Side-chain substitutions in a minibinder designed against 7,8-dihydroneopterin aldolase

The target was a bacterial 7,8-dihydroneopterin aldolase, with the sequence: MNTLRLKNMKIFAYHGVNNYEKKFGAEFQIDLEITYDNNKSFISDKLKDVINYEEVYVDVEYCVKENKYNLIEALAEEILNFIMLKYTVVETSVVRVRKPFAPIKGIFDNIEFEIAKKRSDYE

The starting binder had the sequence: MSEELKELVIELIENSPFYNSRYAEKVFGDVVGDLEENKDGDFSVEDIEKLIEKYFKQLEALNQ

All structures and outcomes were computed, not measured, and each effect came from comparing predicted interfaces.

The first trial changed D to L at position 30 and D to H at position 34, both in the binder's second helix. The variant came out far behind the starting design in the prediction. D30 had hydrogen-bonded to the backbone of target G106, and D34 had formed a salt bridge with target K105. Leucine cannot make such a bond and histidine is usually uncharged, which may explain why the variant could not be placed reliably on the target.

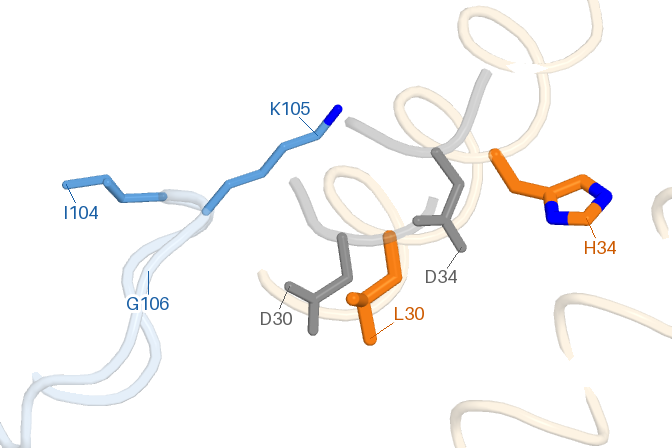
D to L at position 30 and D to H at position 34 beside target I104, K105 and G106, with old side chains in gray, new ones in orange and target residues in blue. Only one of the repeated predictions is pictured each time, with dashes for its possible hydrogen bonds; a bond that most other predictions lack is treated as absent in the text.

The second trial combined E to R at position 14, in the first helix, with Y to W at position 55, in the third. The modelled interaction got much weaker, and the binder's placement was again uncertain. E14 had paired with target K23 and rested against target F24, while Y55 had hydrogen-bonded to target K105. Arginine probably put like charges together, and tryptophan lacks the tyrosine hydroxyl. The starting design remained the running best.

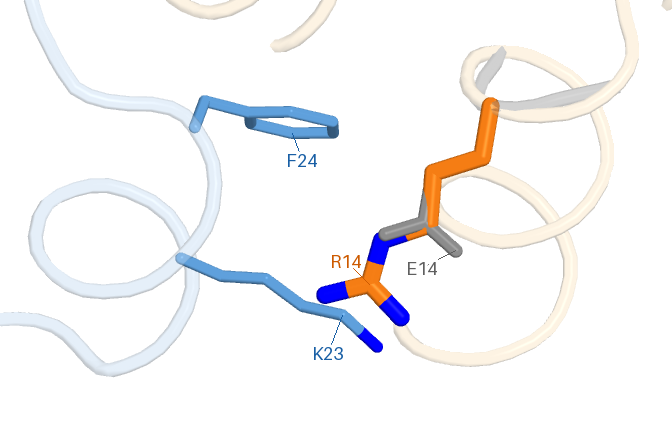
E to R at position 14 near target K23 and F24, with the variant overlaid on the earlier design's pose.

In the third trial, Y to F at loop position 23 accompanied N to H at position 63, in the third helix. The result was a better predicted binder and became the running best. Both positions lay against target F101 before and after. Removing a hydroxyl and adding an imidazole ring may each suit that aromatic neighbour, although their contributions could not be separated.

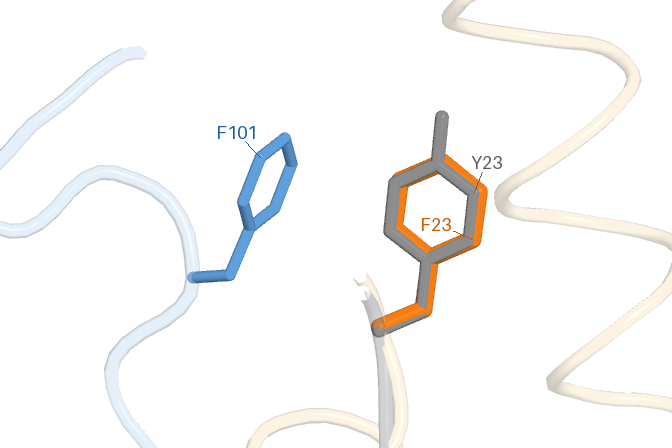
Y to F at position 23 beside target F101.

The fourth trial, E to D at position 14 with D to N at position 30, brought a predicted loss and was set aside. The shorter D14 formed a salt bridge with target K23 but no longer reached target F24. N30 only grazed the target's I104 to G106 loop, without the earlier hydrogen bond. Binder K26 also left target F108, and a new salt bridge from binder E37 to target K105 apparently did not compensate.

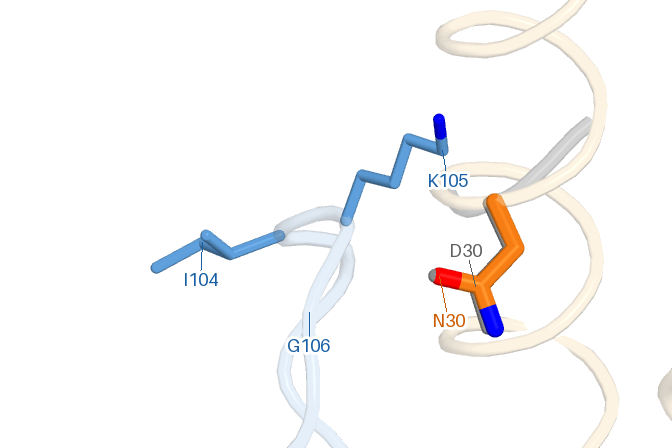
D to N at position 30 beside target I104, K105 and G106.

With I to M at position 10 and G to K at position 33, the modelled interface deteriorated sharply in the fifth trial, leaving no dependable binding arrangement. I10, in the first helix, had nestled against target Y20, K23 and F24, where flexible methionine may fit less snugly than branched isoleucine. G33, in the second helix, had skimmed target K105, so a lysine there may have been repelled.

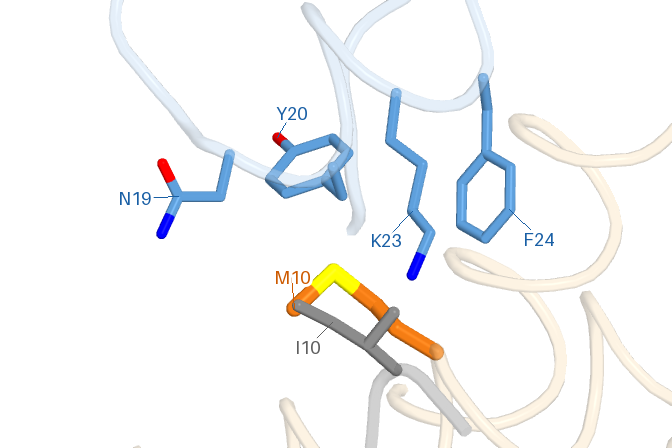
I to M at position 10 among target N19, Y20, K23 and F24.

The sixth trial paired F to V at position 28 with D to N at position 30. It came out ahead in the prediction, and both substitutions were kept. V28, in the second helix, preserved the phenylalanine's contacts with target Y20 and F24. N30 and its surroundings behaved as in the fourth trial, and binder R22 lost a salt bridge to target E27. The contrast between these trials suggested that valine fitted the aromatic pair better, that aspartate at position 14 had been costly, or both.

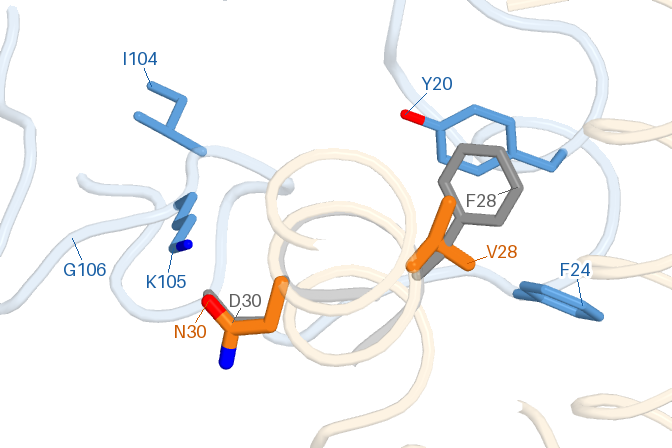
F to V at position 28 and D to N at position 30, with target Y20, F24, I104, K105 and G106.

A predicted gain followed in the seventh trial, from E to A at position 25 and L to R at position 62, giving a new running best. E25, in the second helix, had formed a salt bridge with target K99 but had also pressed against the like-charged target E21. Alanine gave up both and settled against target Y20. In the third helix, R62 paired with target D109, whereas leucine had had no consistent partner. Relief of repulsion and the new charge pair plausibly outweighed the losses, which included a backbone hydrogen bond between binder K26 and target F101.

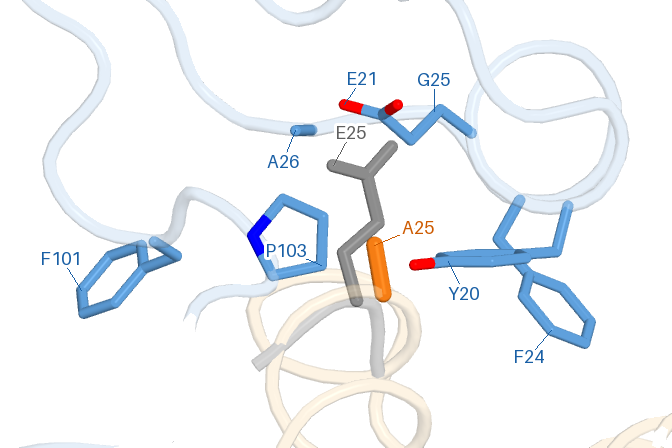
E to A at position 25 among target Y20, E21, F24, G25, A26, F101 and P103.

The eighth trial introduced R to I at position 22, K to L at position 26 and R to Q at position 62. This was a far poorer predicted binder. The loop residue R22 had paired with target E27 and lain against target F101, but isoleucine merely brushed target F12. L26, in the second helix, contacted target P100 to A102 but could not reproduce the lysine's hydrogen bonds to the backbone of target I104 and G106. Q62 lost the bridge to target D109, and binder F23 and H63 came away from F101. Removing these charged anchors probably loosened the whole region.

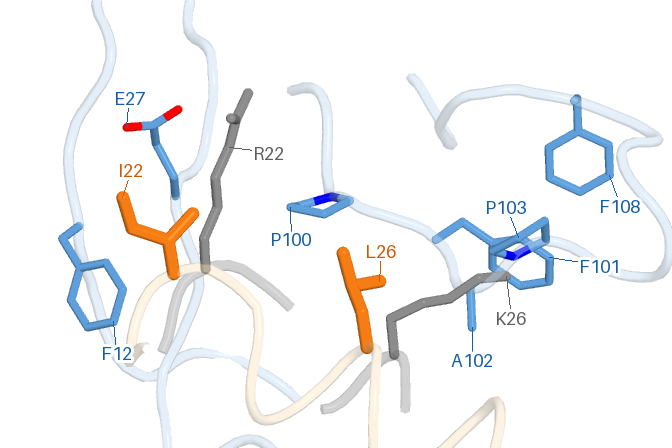
K to L at position 26 and R to I at position 22, with target F12, E27, P100 to P103 and F108.

In the ninth trial, S to W at position 21, R to L at position 22 and G to Y at position 33 made the modelled interaction much weaker. W21 still met target F12, and Y33 leaned on target K105. L22, however, set a nonpolar group against target E27 in place of a salt bridge and lost target F101. Binder I13 also left target F24, and binder K26 lost its bond to target G106, suggesting that the added bulk had shifted the binder.

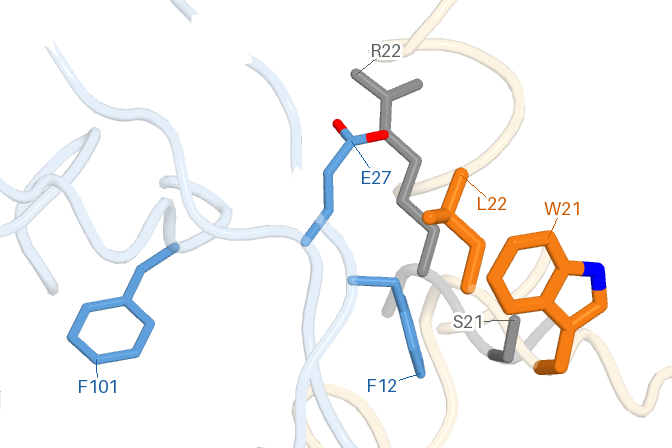
R to L at position 22 and S to W at position 21, with target F12, E27 and F101.

The tenth trial made the substitutions K to L at position 6, S to P at position 21 and Q to E at position 58. The modelled interface improved, and all were carried forward. Positions 6 and 58, in the first and third helices, had no lasting target contact before or after. P21 only skimmed target F12, which serine had contacted, along with target F24 and G25, while binder I10 gained contact with target K23. The contacts did not clearly explain the result, though proline may have stiffened the loop.

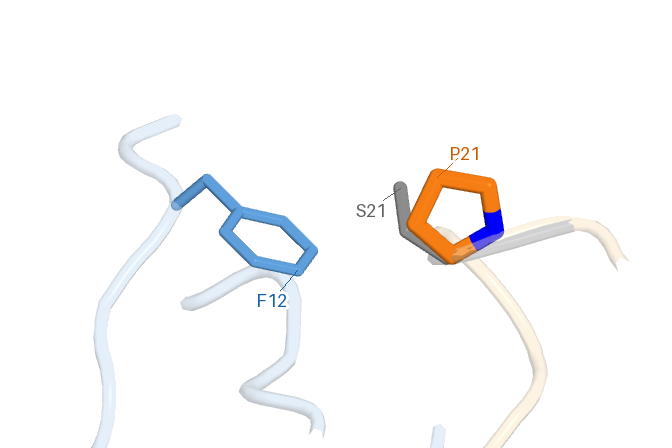
S to P at position 21 beside target F12.

A large predicted loss came in the eleventh trial, with I to M at position 13 and A to L at position 24. Both original residues had rested on target F24, from the first and second helices respectively. L24 kept that contact, but M13 and binder Y19 lost it, and binder I10 and E14 disengaged from target K23. The larger leucine may have pushed the ring away from its other partners.

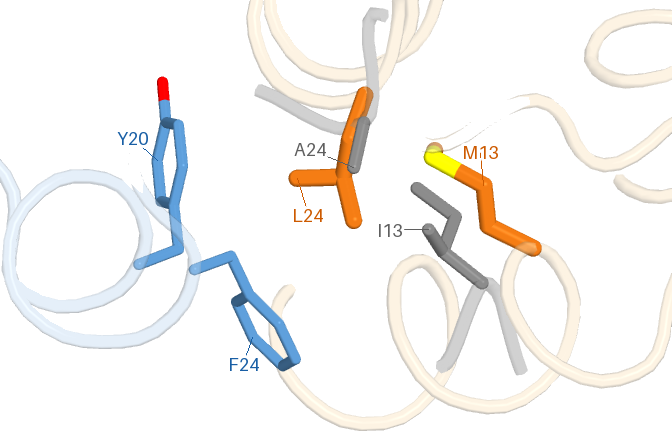
A to L at position 24 and I to M at position 13, with target Y20 and F24.

The twelfth trial, F to I at position 23 with E to D at position 37, fell far behind in the prediction. I23 still touched target F101 but offered it no aromatic face. D37, in the second helix, kept the salt bridge to target K105 but no longer lay along its side chain. Both substitutions probably reduced the surface buried against the target.

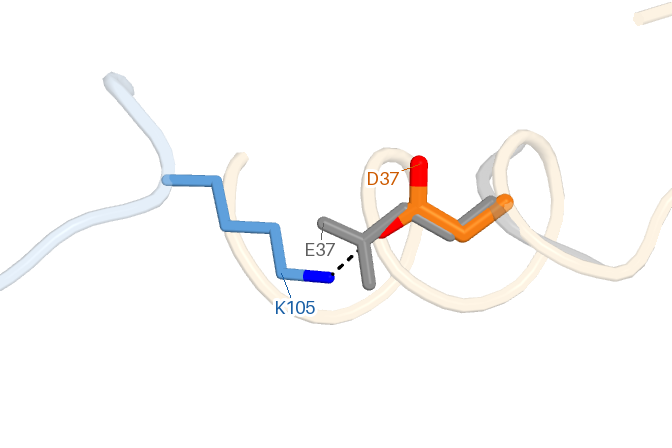
E to D at position 37 beside target K105.

The modelled interface also deteriorated greatly in the thirteenth trial, which changed E to R at position 14 and H to F at position 63. R14 lost the salt bridge to target K23 and only grazed it and target F24. F63 retained target F101 and added contact with target D109, a poor chemical match for a nonpolar ring. Together with the second trial, this suggested that positive charge was unsuitable at position 14, although that substitution was never isolated.

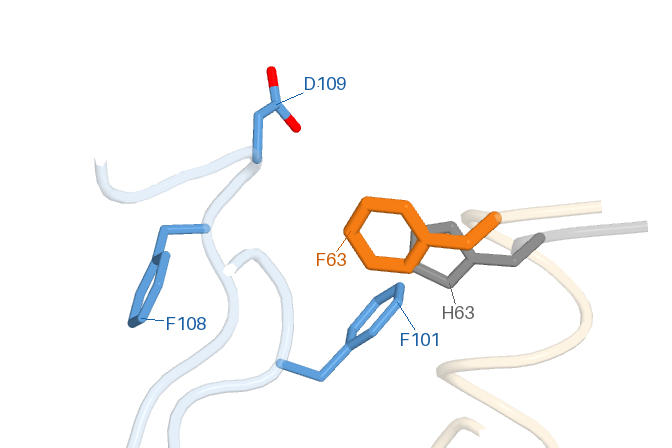
H to F at position 63, with target F101, F108 and D109.

The fourteenth trial combined F to V at position 23 with N to D at position 30 and gave a poorer predicted binder. V23 stayed against target F101, and D30 hydrogen-bonded to target G106, as N30 did by then in the running best. Several earlier contacts returned, but binder E37 lost its bridge to target K105 and binder I10 left target K23. As in the twelfth trial, losing the ring at position 23 was a plausible cause.

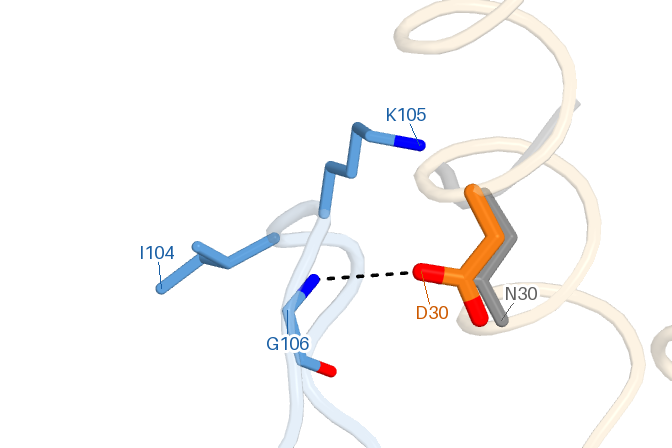
N to D at position 30 beside target I104, K105 and G106.

In the fifteenth trial, the second helix received A to Y at position 25, K to I at position 26 and G to Y at position 29. The modelled interaction weakened severely. Y25 reached target Y20, A26 and K99 and hydrogen-bonded to the backbone of target P100, while Y29 covered target P103. Yet I26 lost the lysine's backbone bonds, and binder positions 22, 23 and 26 all parted from target F101. The new rings may have wedged the surfaces apart.

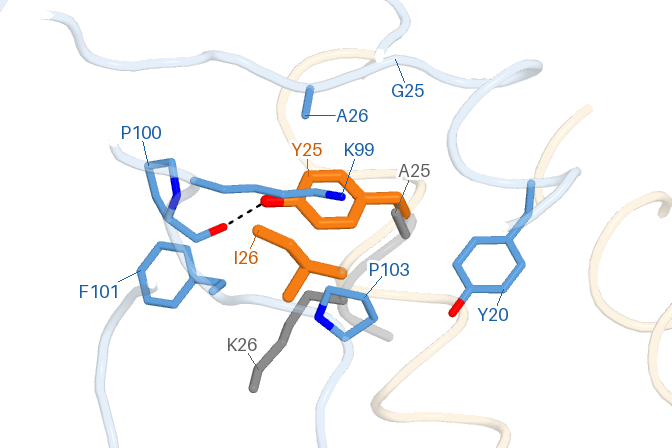
A to Y at position 25 and K to I at position 26, with target Y20, G25, A26, K99, P100, F101 and P103.

The sixteenth trial, D to S at position 34 with H to R at position 63, came out behind in the prediction. Serine gave up the salt bridge and scarcely reached target K105, while arginine lost target F101 without finding another partner. Either loss could have accounted for the outcome.

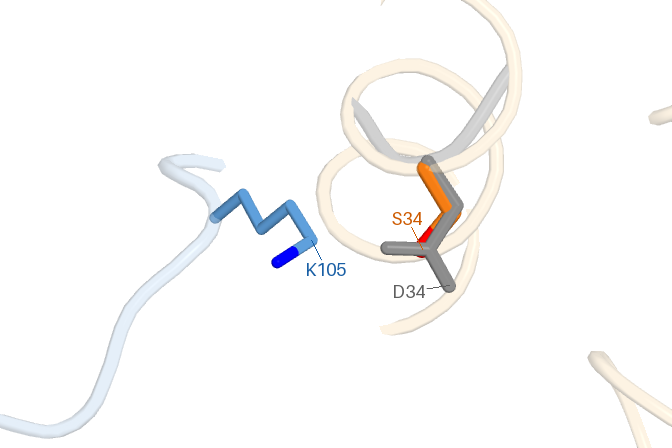
D to S at position 34 beside target K105.

The best design overall was therefore that of the tenth trial, a far better predicted binder than the start, with a confidently modelled interface. It carried L6, P21, F23, A25, V28, N30, E58, R62 and H63, and its sequence was: MSEELLELVIELIENSPFYNPRFAAKVVGNVVGDLEENKDGDFSVEDIEKLIEKYFKELEARHQ

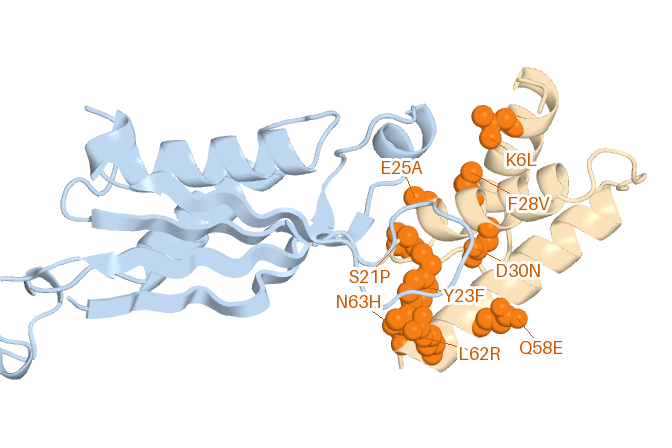
The final complex, with the target in pale blue, the binder in pale orange and side chains that differ from the start as orange spheres.

The predictions favored a binder that enclosed two aromatic sites on the target. Around target Y20 and F24, they favored compact nonpolar residues at binder I10, I13, A24, A25 and V28, supported by Y19, with E14 pairing with target K23. Around target F101, they favored rings at binder F23 and H63 and the long, basic R22 and K26, the latter bonding to the backbone of target I104 and G106. That loop was also held by the polar binder N30 and by the acidic D34 and E37 facing target K105. Although substitutions were always tested together, the predictions argued against positive charge near target K23 or K105, negative charge near target E21, nonpolar replacements for binder R22 or K26, shortening binder E14 or E37, and added bulk at binder positions 21, 24, 25, 29 and 33.